Target, the S24 family peptidase from Leuconostoc: MTSEQYLLDGKTELVPYDGEVPPHDFALVVNGDSMLPLFEDKQIIFVNKTKDVRSGQIVIADYDQQAYVKKLVKDENGCRLVSLNKQYKDLPINEEHETSIFGVVVL

Starting design, a 79-residue minibinder: QRPLNYAAVPVFPQDPDERRRFAERNFRRLVRRLGLRDERELRRLAREVGRYVRILGNLGPAPLDLSEALDEVIREVRQ

Backbone model:
């Protein structure tokens, strides 16, 4: 099938999950509380790798060399990554910040 | 009663230094495996490896940057 593969030499662990496992490209673990009350610290989330994203979706983004799970907001005030926990500042998406959207969290 | 399901979760070092070393090992391994010598391709690979390790390494730890390893590899390839 594949003649060339770019695979990180890493391992996966099978973790029991109480619930339906939706179709997904990656399962990731949330670290921190920036998306409370939607996601708890250490919660498993499922992600589809895509660049086809819309305002209001929860995305996985690489922002200035750090990975985040945030809500994408695009409106008259511009584009930004927003934490549902109001203690966290918005991350503006503009030419001053290196931003790459990795995928969308499956809800 | 429903049976439990399983999620396949990547296992990555949680310590920032160990994650950087893991990323550097994978970057160098891929450089050798793919025979890359062109600086543009080396930079692209370093960016991609860094991105994947940051994302799959369970969101939110310290920044991960492969620029030192990239500079070393570029110098090595030029010899």
């Amino acid at each position: 099938m594949t003649s060339e593969q770019y695979l990180l030499d890493g391992k996966t662990e099978l973790v029991p999950y109480d619930g339906e496992v939706p179709p997904h490209d990656f399962a990731l673990v949330v670290n921190g509380d920036s998306m409370l009350p939607l996601f708890e610290d250490k919660q498993i989330i499922f992600v589809n790798k895509t660049k086809d994203v819309r305002s209001g979706q929860i995305v996985i983004a690489d922002y200035d060399q750090q990975a985040y799970v945030k809500k994408l907001v695009k409106d008259e005030n511009g584009c930004r990554l927003v934490s549902l926990n109001k203690q966290y500042k918005d991350l503006p998406i503009n030419e001053e910040h290196e931003t790459s959207i990795f995928g969308v969290v499956v809800l | 009663q429903r049976p439990l399901n399983y999620a396949a979760v990547p296992v990555f070092p949680q310590d920032p230094d160990e994650r950087r070393r893991f990323a550097e090992r994978n970057f160098r391994r891929l450089v050798r495996r793919l025979g890359l010598r062109d600086e543009r391709e080396l930079r692209r690979l370093a960016r991609e490896v860094g991105r994947y390790v940051r994302i799959l390494g369970n969101l939110g730890p310290a920044p991960l940057d492969l620029s030192e390893a990239l500079d070393e590899v570029i110098r090595e390839v030029r010899q």

All structures and binding outcomes described here are computed predictions, not measurements.

The first variant combines p.Asn5Glu, p.Ala62Gly and p.Ser67Asn, and predicted affinity rises over the starting design. In the binder's strand, Glu5 keeps the backbone hydrogen bond to target Tyr17, trades a hydrogen bond to the Gly19 backbone for one to Val21, and lies against Glu20 and Val21. Binder loop position 62 only grazes target Gln66 before and after, and helix position 67 has no lasting contact. Glutamate's longer reach may help, though its effect is not isolated. This becomes the working design.

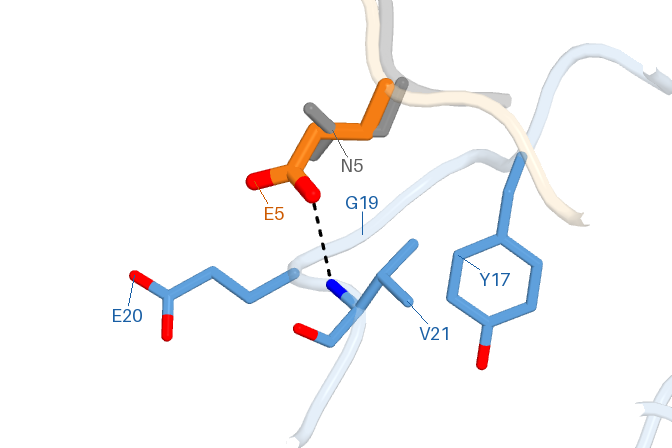
Binder p.Asn5Glu, with the old side chain gray, the new one orange, and target Tyr17, Gly19, Glu20 and Val21 blue. In every panel, a dashed line is a polar contact in that particular model; some don't hold up in repeat predictions, and the text doesn't count them.

Pairing p.Glu5Lys with p.Val9Trp is expected to reduce affinity sharply. Binder Val9 pairs its backbone with target Glu13 and fits against Val15 and Ile44, but the variant has no reliable bound structure to compare. Tryptophan may be too large here, and the charge reversal at position 5 could also contribute. Neither is kept.

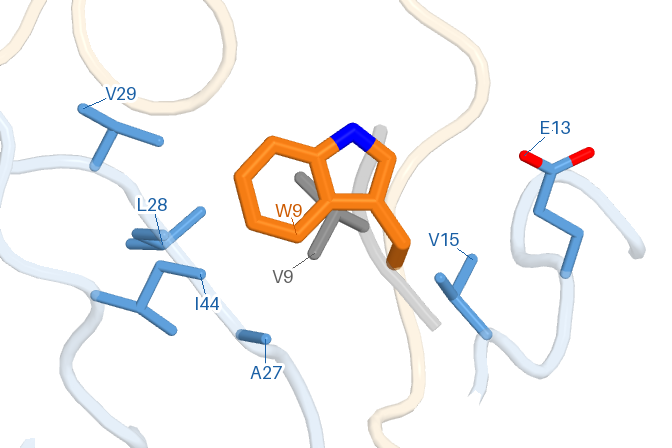
Binder p.Val9Trp with target Glu13, Val15, Val29 and Ile44.

With p.Pro61Ala alone, predicted affinity rises greatly. Proline in this binder loop has no stable contact in the working design, whereas alanine rests against target Asn31. In the binder's second helix, Arg51 gains a salt bridge to target Glu98 and contact with Ser100, while binder Tyr52 reaches target Leu7. Removing the proline ring plausibly frees the loop to settle against the target. Ala61 joins the working design.

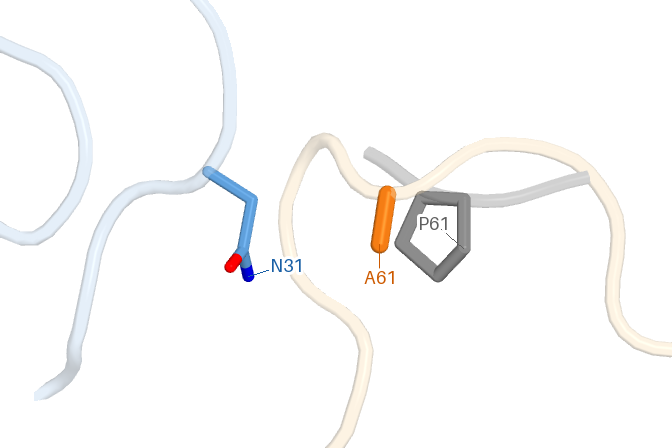
Binder p.Pro61Ala beside target Asn31.

The next variant carries p.Ala8Pro, p.Asp17Glu and p.Glu68Pro, and predicted affinity falls steeply. Binder Ala8 only skims the target, while Pro8 meets target His24; helix positions 17 and 68 stay off the interface. Binder Leu59 gains contacts with target Val29 and Val69, but binder Val11, Phe22 and Arg51 lose target Thr12, Leu8 and Glu98, respectively. Proline lacks a backbone NH and may distort the strand. All three are dropped.

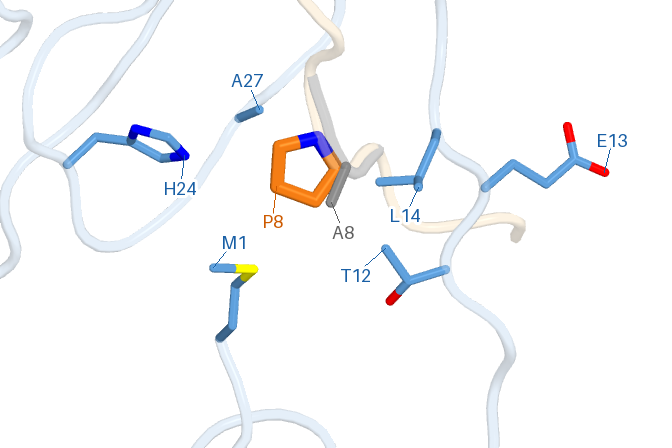
Binder p.Ala8Pro with target Thr12, Glu13, Leu14, His24 and Ala27.

Trying p.Ala8Pro and p.Glu68Pro on their own also lowers predicted affinity steeply, so the loss does not require Glu17. Binder Pro8 now only brushes the target, and nearby Val11 again loses target Thr12. New contacts elsewhere, including a backbone hydrogen bond from binder Leu64 to target Gln65, do not compensate. Strand distortion remains plausible, although the prolines are not separated. The working design stands.

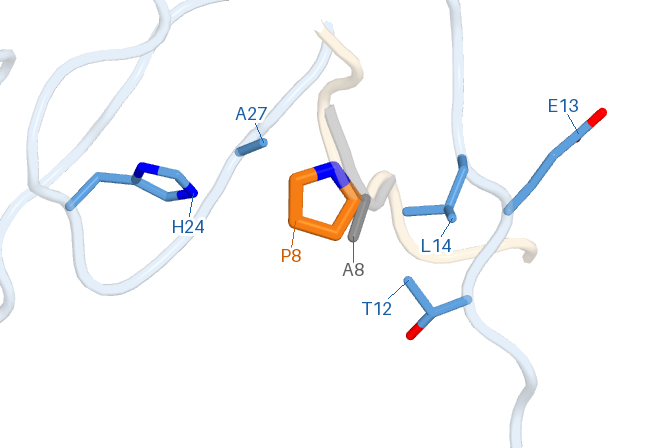
Target Thr12, Glu13, Leu14, His24 and Ala27 around binder p.Ala8Pro.

The single substitution p.Arg51Ala is expected to reduce affinity greatly. From the binder's second helix, arginine lies along target Asp62 and Ser100 and forms a salt bridge with Glu98; alanine scarcely reaches Asp62. Binder Tyr52 also loses target Lys49, and binder Leu59 loses target Ala67 and Tyr68. A long, positive side chain seems to suit this acidic patch and support the packing nearby. Arg51 stays.

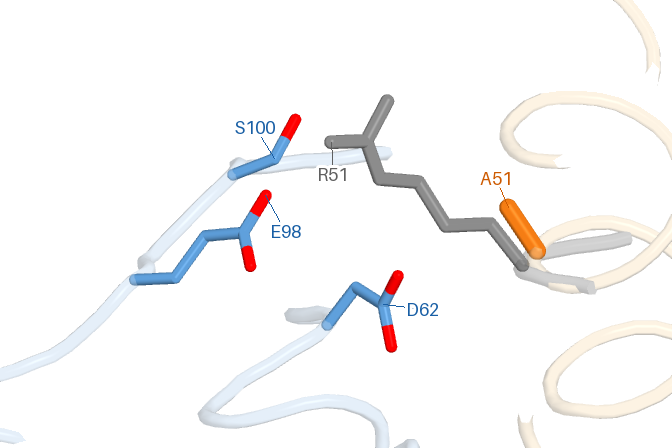
Binder p.Arg51Ala with target Asp62, Glu98 and Ser100.

When p.Asp17Glu accompanies p.Arg51Ala, predicted affinity again falls far below that of the working design. Binder Glu17 finds no lasting partner, and the arginine's contacts are lost as before. The binder loop also gives up the Gly60 backbone bond to target Ala67 and the Ala61 contact with target Asn31. Neither substitution is carried forward.

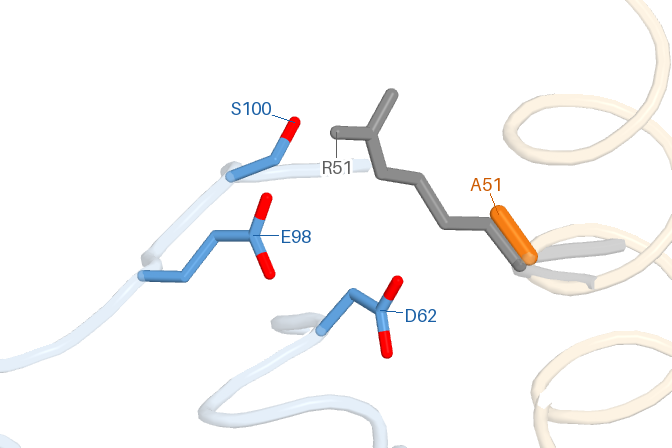
Target Asp62, Glu98 and Ser100 around binder p.Arg51Ala.

Together, p.Glu68Pro and p.Ile74Ala are expected to enhance affinity. Both sit in the binder's third helix, without sustained target contact before or after. Around target Gln65, binder Arg54 gains a hydrogen bond, Leu64 a backbone hydrogen bond and Asp65 a packing contact, while Asn67 loses its hydrogen bond. The salt bridge from binder Arg51 to target Glu98 also goes, suggesting that arginine's value extends beyond that pairing. The benefit appears indirect and cannot be assigned to either substitution. Both enter the working design.

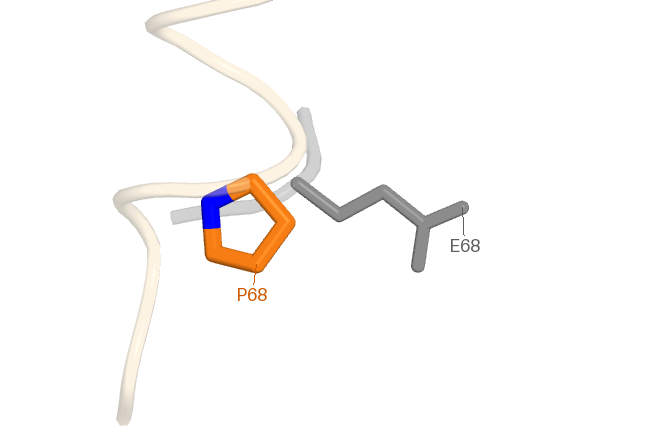
Binder p.Glu68Pro, with no target residue near enough to be drawn.

Introducing p.Leu4Met and p.Glu5Met leaves predicted affinity about level. Binder Met4, just before the strand, touches target Pro16 as leucine does. Met5 keeps the backbone bond to target Tyr17 and contact with Val21, but loses Glu20 and the hydrogen bond to Val21. A flexible, unbranched side chain may therefore be adequate at position 5. The working design is unchanged.

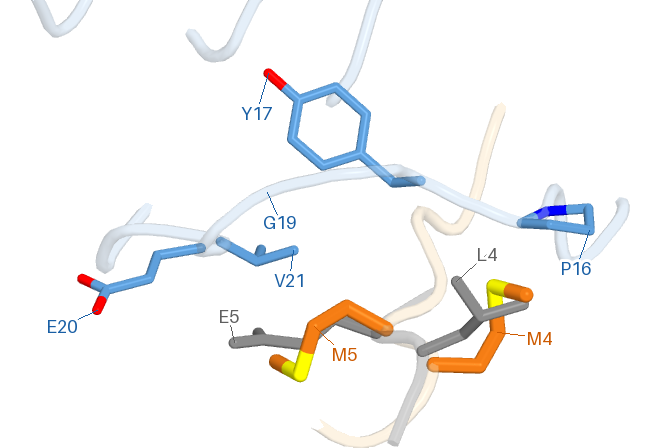
Binder p.Leu4Met and p.Glu5Met with target Pro16, Tyr17, Glu20 and Val21.

For p.Val9Met with p.Arg54Lys, predicted affinity drops sharply, and the complex cannot be modelled with confidence. Methionine may overfill the space that binder Val9 occupies against target Val15 and Ile44. Lysine keeps the charge of binder Arg54 but lacks the broad guanidinium group suited to bonding with both target Asp62 and Gln65. Either could be responsible, and both are set aside.

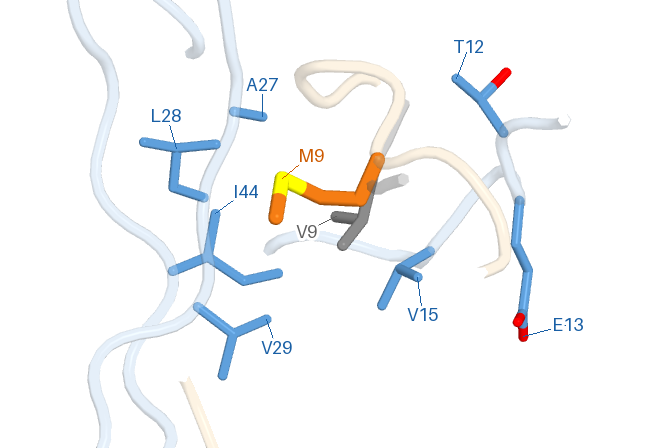
Binder p.Val9Met, overlaid on the earlier design's pose, with target Glu13, Val15 and Ile44.

A variant with p.Ala7Gln and p.Leu56Lys is expected to reduce affinity severely. In the working design, strand residue Ala7 faces target Ile44 and Phe46, and helix residue Leu56 meets target Phe26. Both substitutions bring long polar side chains to hydrophobic surfaces, a likely cost, though no dependable bound structure is available to confirm it. Neither is adopted.

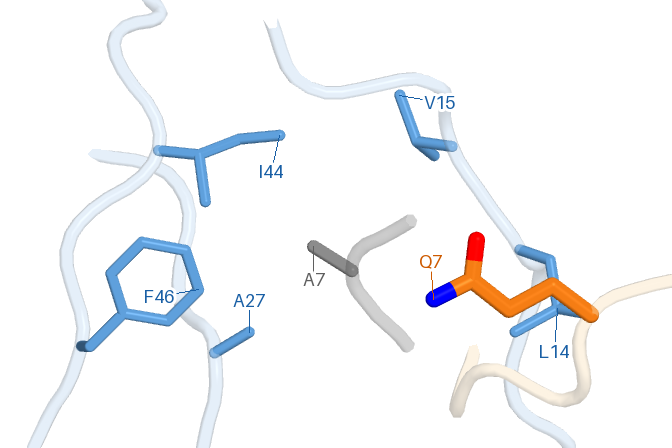
Binder p.Ala7Gln, superimposed on the earlier design's pose, with target Val15, Ile44 and Phe46.

On its own, p.Leu56Tyr lowers predicted affinity. Binder Tyr56 keeps target Phe26 and adds Leu28, yet binder Phe12 and Val53 lose target Leu8, and binder Glu48 loses target Leu7. The larger ring may gain its local contact at the expense of packing around this target loop. Leu56 is retained.

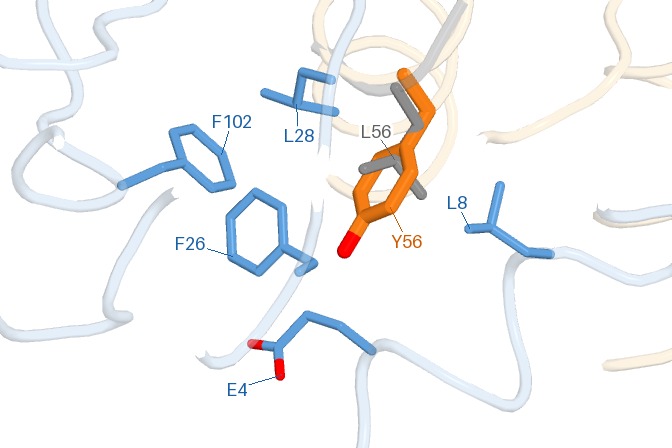
Binder p.Leu56Tyr with target Leu8, Phe26, Leu28 and Phe102.

Combining p.Val9Leu, p.Val11Tyr and p.Val53Leu brings a large fall in predicted affinity. In the working design, Val9 sits against target Val15 and Ile44, loop residue Val11 along target Lys11 to Glu13, and helix residue Val53 against target Leu8. Each replacement is bulkier, so crowding is a reasonable guess, but the variant's placement is too uncertain to locate a clash. The valines stay.

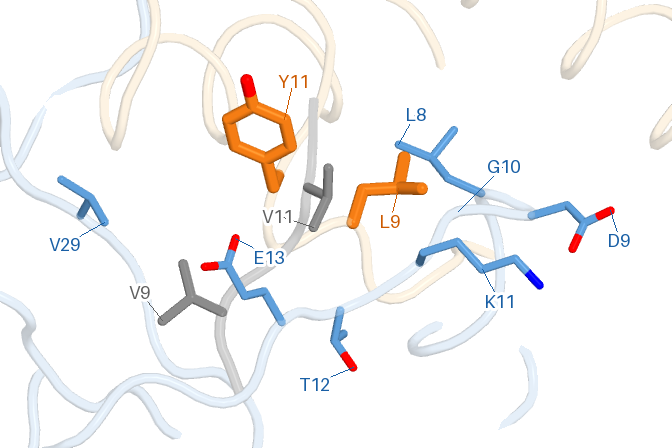
Binder p.Val9Leu and p.Val11Tyr, overlaid on the earlier design's pose, with target Leu8 through Glu13 and Val29.

The substitutions p.Glu48Arg, p.Arg54His and p.Leu56Thr are expected to reduce affinity greatly, and they yield no trustworthy complex. All lie in the binder's second helix. They reverse a charge beside target Leu7, put a shorter, mostly neutral residue opposite target Asp62, and offer less hydrophobic surface to target Phe26. Their separate costs are unknown, and none is kept.

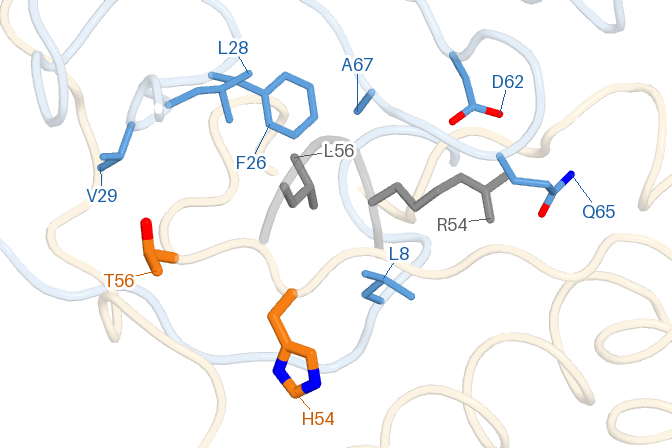
Binder p.Arg54His and p.Leu56Thr, placed on the earlier design's pose, with target Phe26, Leu28, Asp62 and Gln65.

With p.Glu5Trp and p.Gly60Val, predicted affinity falls sharply, and the binding mode is unresolved. Binder Gly60 ordinarily pairs its backbone with target Ala67, perhaps using a loop shape that branched valine adopts poorly. Tryptophan may also be too bulky beside target Glu20 and Val21. The working design remains as it is.

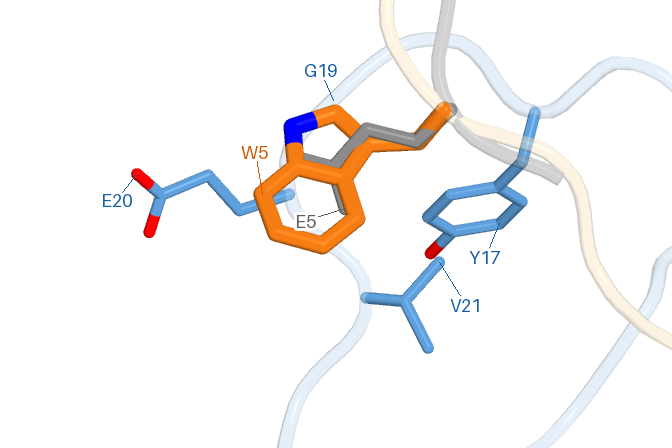
Binder p.Glu5Trp with target Tyr17, Gly19, Glu20 and Val21.

Taken alone, p.Glu5Tyr is expected to reduce affinity by a wide margin. Binder Tyr5 preserves the backbone bond to target Tyr17 and lies against Gly19 and Glu20, but no longer engages Val21. Farther away, binder Glu48 loses target Leu7 and binder Leu59 loses target Tyr68. Since the methionine variant gives up the Val21 hydrogen bond without evident cost, the rigid ring is the likelier problem. Glu5 stays.

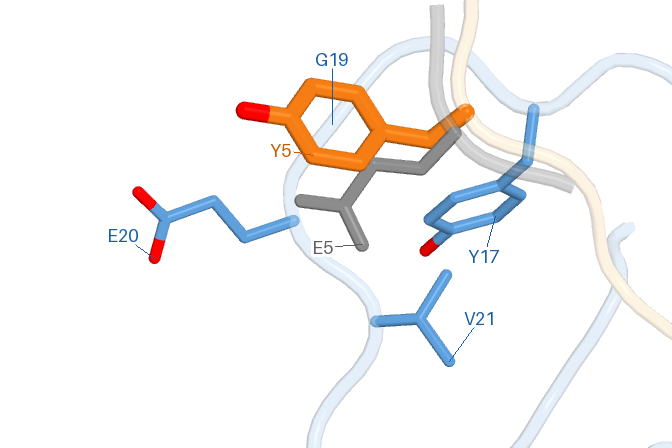
Binder p.Glu5Tyr with target Tyr17, Gly19, Glu20 and Val21.

After p.Tyr6Lys, predicted affinity is essentially unchanged. Tyrosine in the binder's strand spans target Leu14, Val15 and Pro16, whereas lysine touches only Leu14. The ring's wider coverage thus appears dispensable, but with no clear gain the working design keeps Tyr6.

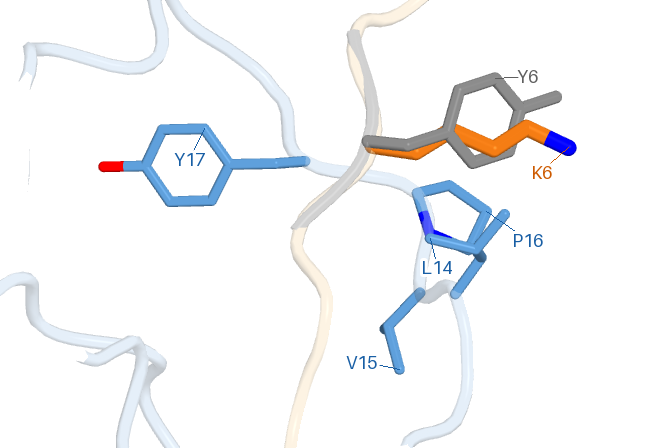
Binder p.Tyr6Lys with target Leu14, Val15, Pro16 and Tyr17.

Joining p.Glu5Tyr to p.Asn26His lowers predicted affinity. Binder Tyr5 contacts target Gly19, Glu20 and Val21 without glutamate's hydrogen bond to Val21. In the first helix, binder Asn26 engages target Leu8 and Asp9, while His26 instead touches Tyr6 and Leu7 of the target and hydrogen-bonds to their backbone. Binder Phe12 and Val53 lose target Leu8. The fall is smaller than with Tyr5 alone, so histidine may partly compensate in this background. Neither is carried forward.

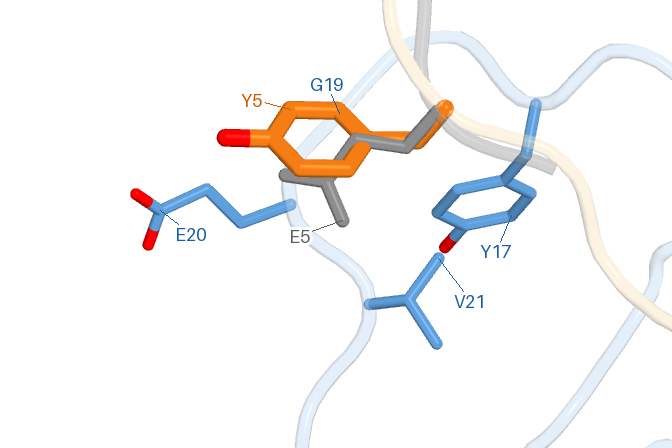
Target Tyr17, Gly19, Glu20 and Val21 around binder p.Glu5Tyr.

The best design overall carries p.Asn5Glu, p.Pro61Ala, p.Ala62Gly, p.Ser67Asn, p.Glu68Pro and p.Ile74Ala. Its interface is modelled with confidence, and its predicted affinity is far above that of the starting design.

Final sequence: QRPLEYAAVPVFPQDPDERRRFAERNFRRLVRRLGLRDERELRRLAREVGRYVRILGNLGAGPLDLNPALDEVAREVRQ

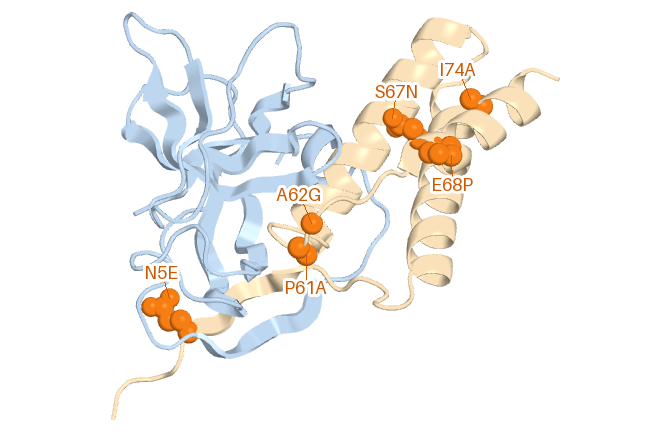
The whole final complex, with the target pale blue, the binder pale orange and side chains that differ from the start as orange spheres.

The predictions favor a binder that pairs the backbone of positions 5, 7, 9 and 11 with target Tyr17, Val15, Glu13 and Lys11. Position 5 suits a flexible side chain, with glutamate retained and methionine tolerated, and disfavors aromatic rings. Compact Ala7 and Val9 fit the hydrophobic surface around target Ile44, while binder position 6 accepts lysine as well as tyrosine. Larger residues at 7, 9 or 11 and proline at 8 are best avoided, although that evidence comes only from combined substitutions.

In the helices, the favored design surrounds target Leu7, Leu8 and Asp9 with binder Phe22, Asn26, Arg29, Tyr52 and Val53, helped by loop residue Phe12. Binder Ile55 and Leu56 supply aliphatic surface to target Ile60, Phe102 and Phe26, and tyrosine at 56 is less favorable despite its added reach. Binder Arg51 and Arg54 bring long, positive side chains to target Asp62, with the clearest evidence against shortening Arg51.

In the following loop, the predictions favor hydrophobic Leu59 against target Leu28, Val30 and Ile60, with binder Gly60 and Leu64 making backbone bonds to target Ala67 and Gln65. Alanine in place of proline at binder position 61 is the one predicted gain traceable to a single substitution.